Side-chain changes in a nanobody directed at an archaeal CggR-type DNA-binding domain

A site that mixes charged side chains, small polar groups and exposed backbone poses a chemical problem: a binder must cover the available nonpolar surface while making up for the hydrogen bonds that polar atoms lose with water. The site here, on an archaeal CggR N-terminal DNA binding domain-containing protein, spanned two helical stretches and an adjoining loop. All structures and effects on binding came from computation, and none was measured at the bench.

Target sequence: MTENRDPVGSLSEDVELLERHISILKTVRENQPVGLIRLSEMTGIPKHRVRYSLKLLEQQGIIHATPDGATVTDRYDGFMNEISRYIDDLAGKIEELRKLL

Starting nanobody (VHH) sequence: QVQLVESGGGVVQTGDSLMLSCTVSGHTSRIKNLGWFRQTPRKQREFVAAINWEGDVTIYGNSVKGRFTVSRDNAKNMVYLRMNSLKPEDTAVYFCAVGLSLTGPLTRPESYNYWGQGTQVTVSS

The predicted pose of the binder on its target:
Amino acid sequence: MTENRDPVGSLSEDVELLERHISILKTVRENQPVGLIRLSEMTGIPKHRVRYSLKLLEQQGIIHATPDGATVTDRYDGFMNEISRYIDDLAGKIEELRKLL
Amino acid sequence: QVQLVESGGGVVQTGDSLMLSCTVSGHTSRIKNLGWFRQTPRKQREFVAAINWEGDVTIYGNSVKGRFTVSRDNAKNMVYLRMNSLKPEDTAVYFCAVGLSLTGPLTRPESYNYWGQGTQVTVSS
């Protein structure tokens, strides 16, 4: 992890990464089993970024890789709920930041 | 908001090539994907091609694969559709579109938030 010395840090990059994870995960849920190439084409996300997201999601037990492609696990719903709560909390924090301006 | 202006349409002969352009202006920082669609009076809007904002992911409709190429000019905020080996079946109004999120497949019109007015391409026998 490189320290970001820009006072307006990397929040936008983190949100973009989360968007990619969500997009890939929902696409797998709807089209499973689905491979890397088709996921990249459907989402518009470059293959190396799709591969990175699939790796992380599999390490978390949310995605299962099979010879026929990626599938979601029974942890999918719980994880999507966790993300939803995280996003709600973040939106509240961002709204408070706007008040400081 | 995002504004899209298509250009380069016209009347050509079977077998000709044509290049369409789409100028993208306005608030472009949230654009994720750009697409080309086409429509004839008798049919629903058909997916032609799409490219992500970075230019490194492209996808084509089956009827145009191998004949059409989508590309971007990052410096000019333009997207292009080069159409080779044109056929009468390619006659349509061509629309440029942009999508602001990754929420749907690039092939579906519902994945796009802003649309151009369209440019007519007519391919004679």

Residues are numbered sequentially along each chain, without an antibody scheme. The target presented E16, E19, R20, S23 and T27 on one helical stretch, S40 to T43 on the other, and G44, I45 and P46 in the loop.

In the starting nanobody, K32 of CDR1 formed a salt bridge with target E19. In CDR2, N52 hydrogen-bonded to the backbone of target G44, D56 lay against P46, V57 covered G44 and P46, and I59 rested on E41. In CDR3, L102 made backbone hydrogen bonds to target E19 and S23 and packed among E19, R20, S23 and I45. Binder L106 shared a main-chain hydrogen bond with target M42 and contacted T43 and G44. Each step mutated the working design, meaning the best nanobody so far, and was judged against it.

Step 1 combined I59R and S101K, which were computed to be strongly unfavorable. Binder I59 had rested on target E41, while S101 only grazed E19. Positive side chains near two glutamates might have offered salt bridges, but the variant could not be placed reliably on the target, and neither mutation could be singled out as the cause.

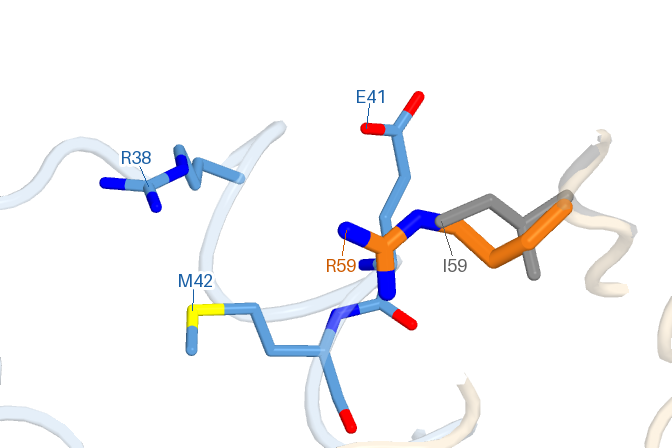
I59R laid onto the earlier design's pose, with the old side chain in gray, the new one in orange and target R38, E41 and M42 in blue. Each close-up shows one of several predicted models, with close polar atoms joined by dashes; the description keeps to bonds found in a majority of the models.

In step 2, D56Y, I59V and L102T together gave a strongly unfavorable prediction. They altered the residues touching target P46, E41 and the patch around S23 all at once, and no dependable binding mode emerged. Threonine is shorter and more polar than leucine and may have filled that patch poorly, although its effect was not isolated.

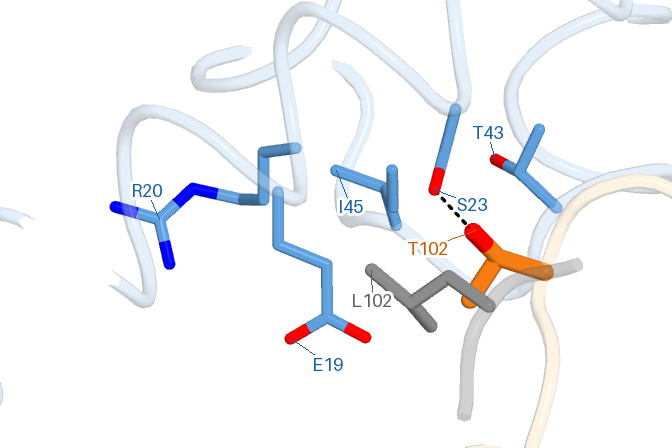
L102T with target E19, R20, S23, T43 and I45.

Step 3 introduced N33Q, V57L and S101R and was computed to be unfavorable. Of the original residues, only V57 had made substantial contact, on target G44 and P46; N33 brushed target T43 and G44, and S101 brushed E19. All three replacements were larger, so crowding was possible, but the variant's position was too uncertain to show it.

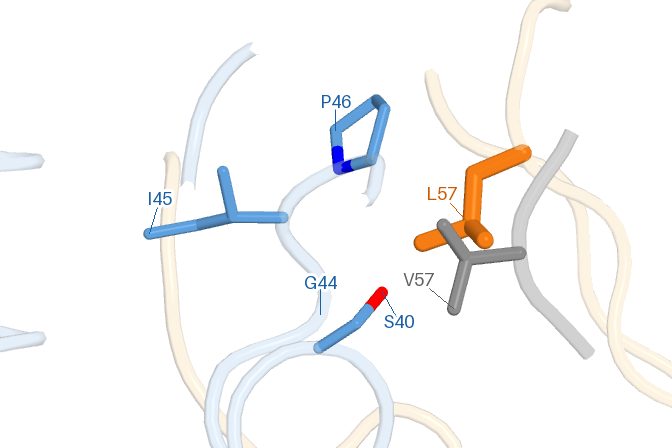
V57L with target S40, G44, I45 and P46.

L102Q, made alone in step 4, was also computed to be unfavorable. Leucine had sat among target E19, R20, S23 and I45, whereas the glutamine variant had no well-defined placement. Charged residues such as glutamate and arginine have hydrocarbon stems, and these, together with I45, probably suited a nonpolar side chain better than an amide that is costly to remove from water.

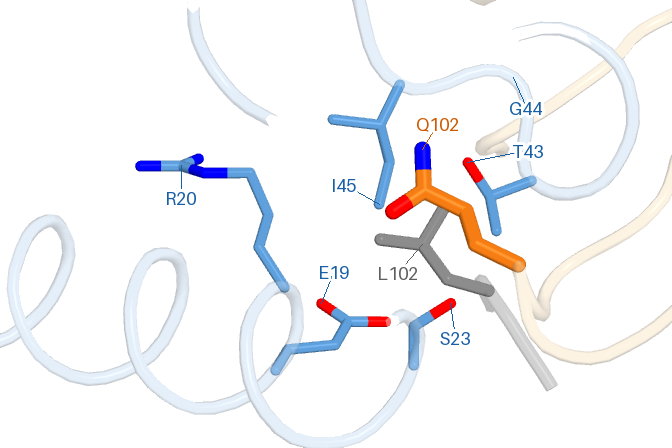
L102Q with target E19, R20, S23 and T43 to I45.

Step 5 made I59V alone, a change computed to be favorable, and V59 entered the working design. Valine lay against target E41 just as isoleucine had, keeping a branched nonpolar side chain with one carbon fewer. The contacts did not explain the gain. The result did suggest that the loss in step 2 involved D56Y, L102T or the combination.

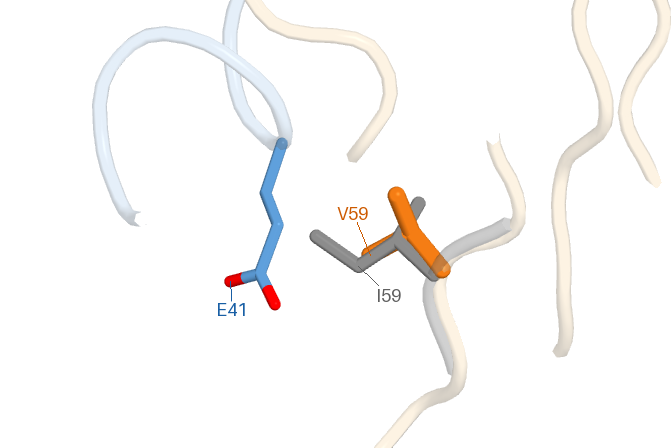
I59V beside target E41.

For K32E, V59T and L102R in step 6, the computed effect was highly unfavorable. K32E put a negative charge where lysine had paired with target E19, L102R brought a positive charge toward target R20, and V59T added a hydroxyl at the E41 contact. Repulsion was a reasonable inference, though there was no trustworthy model of the new complex.

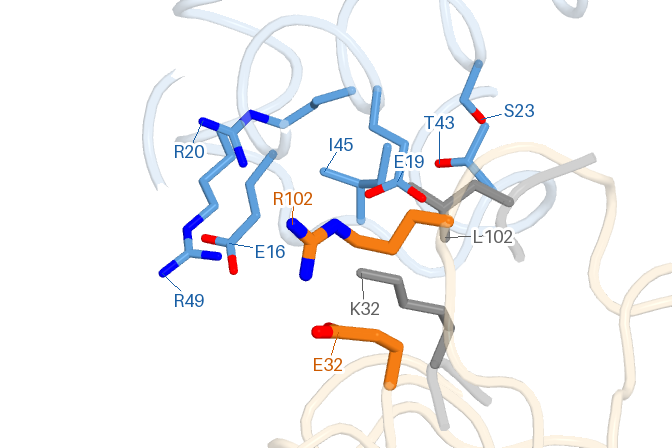
L102R and K32E with target residues including E16, E19, R20 and R49.

Step 7 tried K32F, L102M and G104R, and the set was computed to be strongly unfavorable. Phenylalanine could not keep the salt bridge to target E19, methionine changed the shape offered to S23 and I45, and arginine added bulk where glycine had scarcely met M42. Any of these might have contributed, as the variant's contacts remained unresolved.

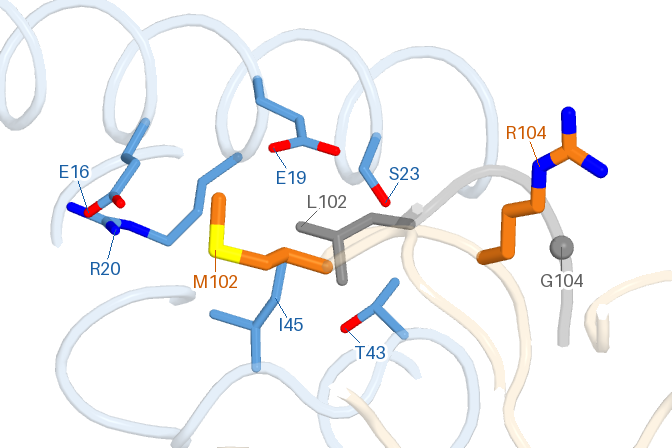
L102M and G104R laid onto the earlier design's pose, with target E16, E19, R20, S23, T43 and I45.

N52S, V57Y and L106N followed in step 8 and were predicted to be very unfavorable. All three original residues had engaged target G44, N52 through a hydrogen bond and the others through packing. No reliable arrangement was found afterward. Serine may have been too short, tyrosine too large or asparagine too polar for this turn in the target chain.

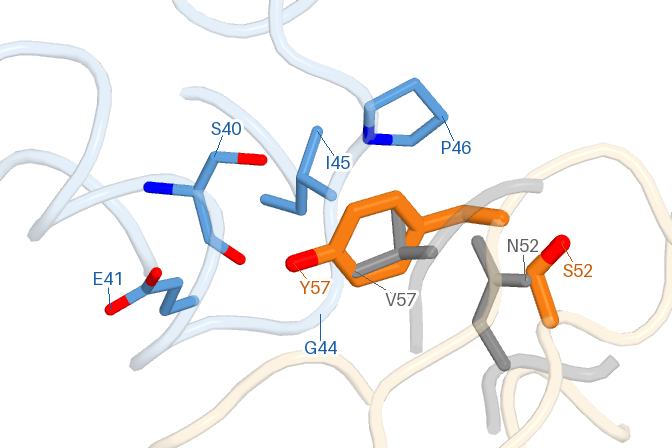
V57Y and N52S with target S40, E41 and G44 to P46.

Step 9 brought together G99I, G104A and N113D, which were computed to be favorable and were all carried forward. Where G104 had only skimmed target M42, A104 packed against T43. Binder N33 also gained a hydrogen bond to the T43 backbone, while L106 lost its contact with target G44. The added methyl group was a plausible source of the gain, but positions 99 and 113, although without steady target contact before or after, could have helped by shaping CDR3.

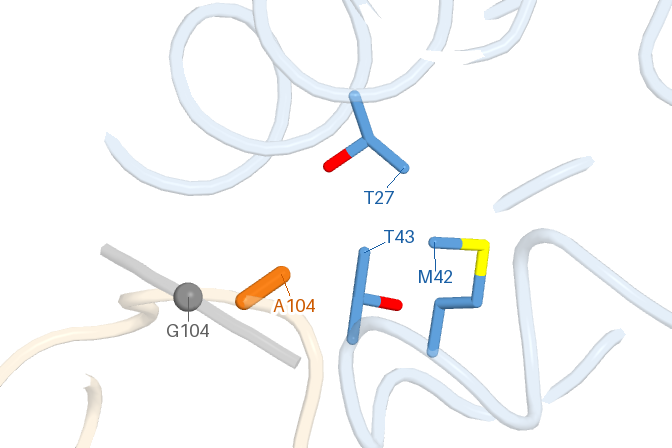
G104A with target T27, M42 and T43.

In step 10, the pair V57I and L106H was computed to be strongly unfavorable. V57 had covered target G44 and P46, and L106 had lain on T43 while bonding to the M42 backbone. Histidine can in principle make the same main-chain bond, so side-chain fit at one or both positions was the likelier problem, but the new interface could not be modelled with confidence.

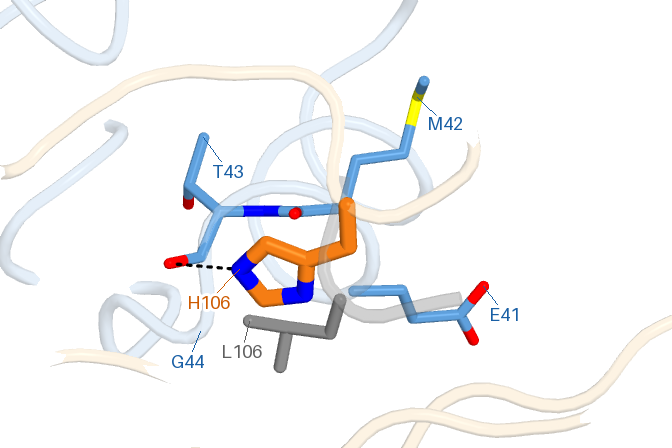
L106H with target E41, M42, T43 and G44.

Step 11 made the single mutation P105V, with a strongly unfavorable computed outcome. Valine still touched target M42, as proline had, and binder L106 regained target G44. However, binder L102 lost its packing on target R20, S23 and I45. Proline's ring restricts the backbone, and it probably held CDR3 in a shape that seated the leucine three residues away.

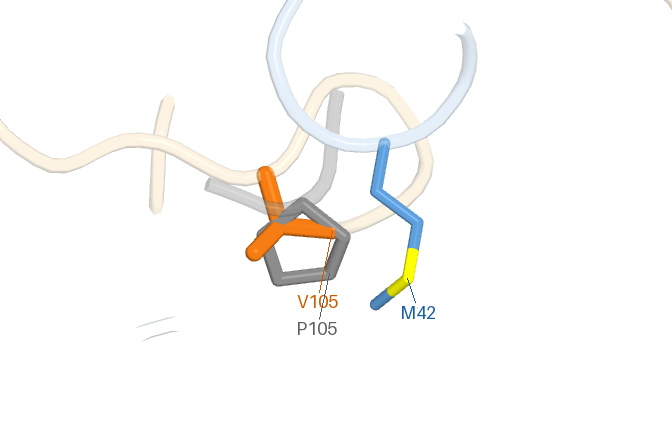
P105V beside target M42.

L102I, in step 12, was computed to be highly unfavorable. Isoleucine has the same atoms as leucine but branches one carbon closer to the backbone. With that shift, the fit among target E19, R20, S23 and I45 gave way to an uncertain placement, suggesting that this position depended on shape as well as nonpolar character.

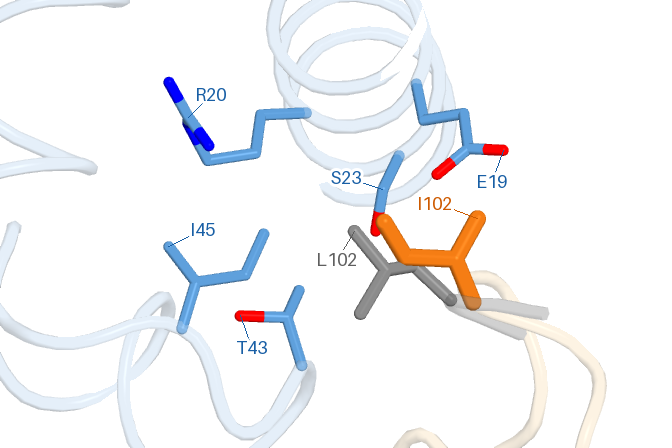
L102I with target E19, R20, S23, T43 and I45.

Step 13 paired L102H with L106D, and the prediction was again strongly unfavorable. The leucines that had covered the patch around target S23 and the side of T43 both became polar, and the aspartate added negative charge near target E41. Lost packing or repulsion could have been responsible; no convincing complex was available to distinguish them.

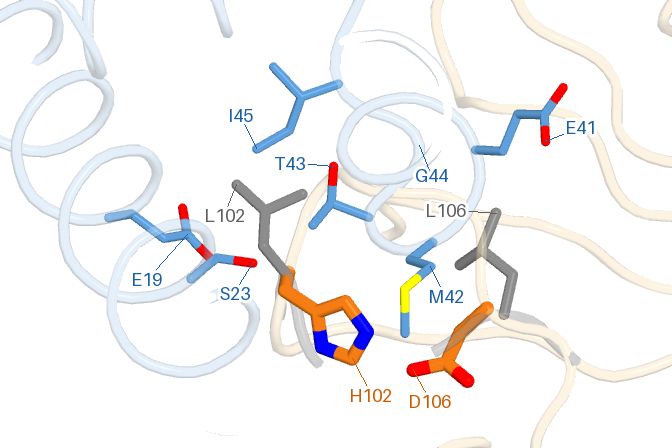
L102H and L106D laid onto the earlier design's pose, with target E19, S23 and E41 to I45.

T103R and S111N, made in step 14, were computed to be favorable, and both joined the working design. Neither position touched the target consistently before or after, and binder L102 even lost its packing on target S23 while keeping its hydrogen bonds. The contacts therefore left the gain unexplained. An effect on loop conformation or a longer-range attraction to the target's glutamates was conceivable.

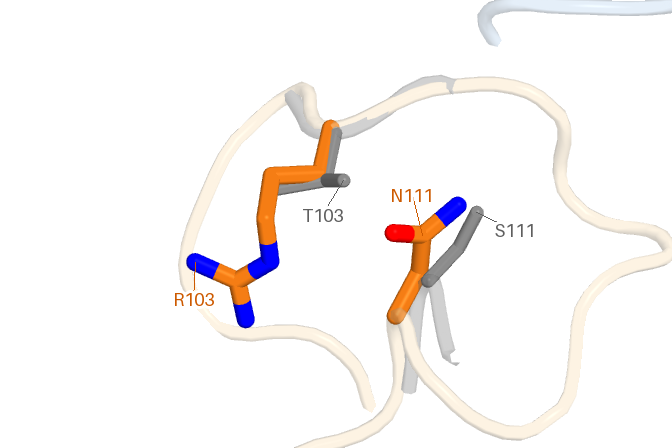
T103R and S111N, with no target residue near enough to be drawn.

Step 15 shortened a side chain with L102V, which was computed to be unfavorable. Valine contacted target E19 and S23 and kept the backbone hydrogen bond to S23. It lacked leucine's hydrogen bond to E19 and its packing on R20 and I45, apparently because it could not reach across the patch.

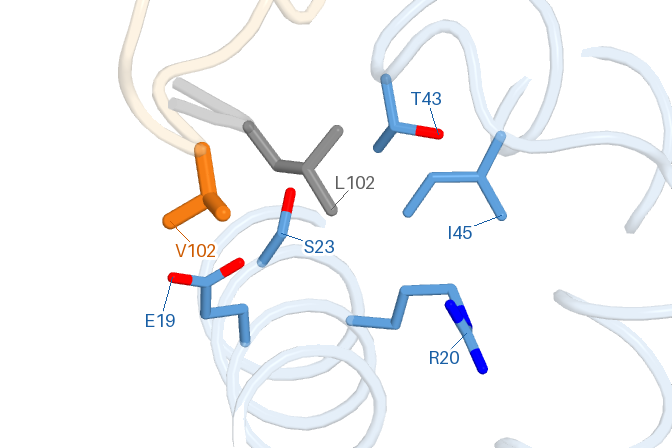
L102V with target E19, R20, S23, T43 and I45.

In step 16, N33E and A104I were computed to be very unfavorable. In the working design, N33 by then only lightly touched target T43 and G44, while A104 sat against T43. Isoleucine may have overfilled a space suited to a methyl group, or glutamate may have been poorly tolerated near backbone carbonyls. The variant had no dependable pose in which to check either idea.

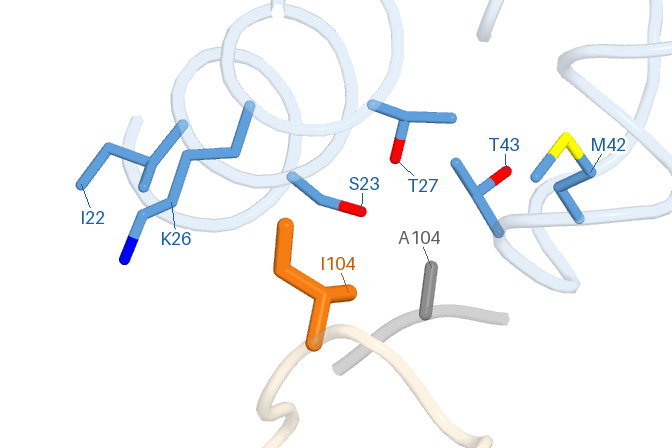
A104I with target I22, S23, K26, T27, M42 and T43.

Step 17 tested L102R on its own, and the computed result was unfavorable. Arginine kept the backbone hydrogen bonds to target E19 and S23 and packed against E19, S23 and I45. Where leucine had packed on target R20, however, two positive charges now lay close together, which probably outweighed the contacts retained.

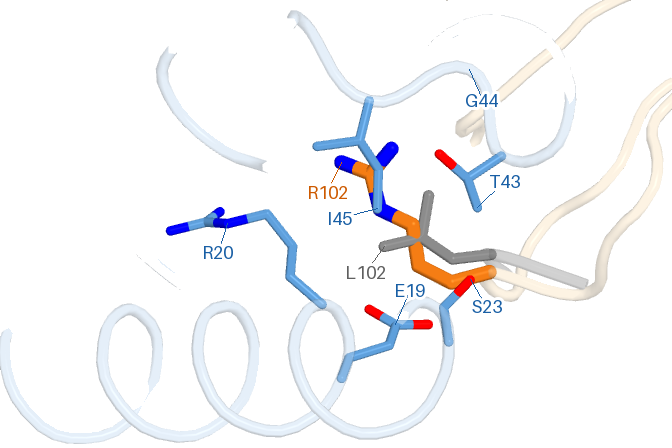
L102R with target E19, R20, S23 and T43 to I45.

The best design overall was the one reached in step 14, carrying I59V, G99I, T103R, G104A, S111N and N113D. It was computed to be far more favorable than the starting nanobody, and its interface was predicted with confidence.

Final sequence: QVQLVESGGGVVQTGDSLMLSCTVSGHTSRIKNLGWFRQTPRKQREFVAAINWEGDVTVYGNSVKGRFTVSRDNAKNMVYLRMNSLKPEDTAVYFCAVILSLRAPLTRPENYDYWGQGTQVTVSS

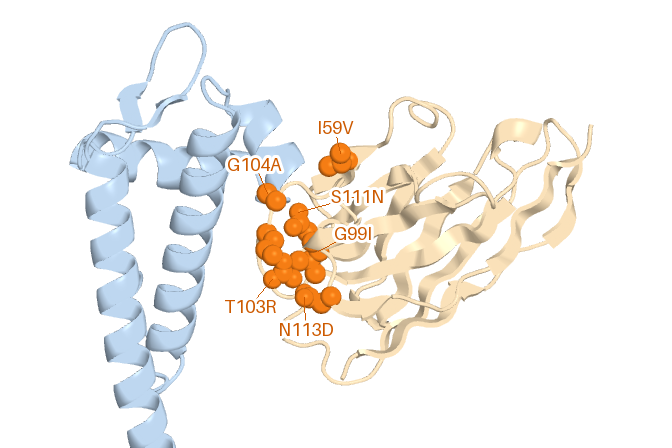
The whole final complex, with the target in pale blue, the nanobody in pale orange and the side chains that differ from the start as orange spheres.

Taken together, the predictions favored a binder whose CDR3 bridged the two helical stretches. They preferred leucine at 102, with its backbone bonded to target E19 and S23 and its side chain reaching R20 and I45; glutamine, isoleucine, valine and arginine were each unfavorable as single mutations. Proline was preferred to valine at 105, against target M42, probably for the loop shape it imposed. A small alanine at 104 and leucine at 106 covered target T43, the leucine also bonding to the M42 backbone.

Outside CDR3, the predictions favored valine over isoleucine at 59, against target E41. The best design also kept a positive K32 opposite target E19, the amide of N52 at the G44 backbone, and D56 and a compact V57 on the target loop around P46. These four binder positions, like 104 and 106, were changed only in combinations, so their individual preferences were less certain, as was the value of the noncontacting I99, R103, N111 and D113. The predictions argued against placing a like charge beside target R20 and, more tentatively, against a negative charge facing E19, polar replacements for binder L106, and added bulk at binder positions 57 and 104.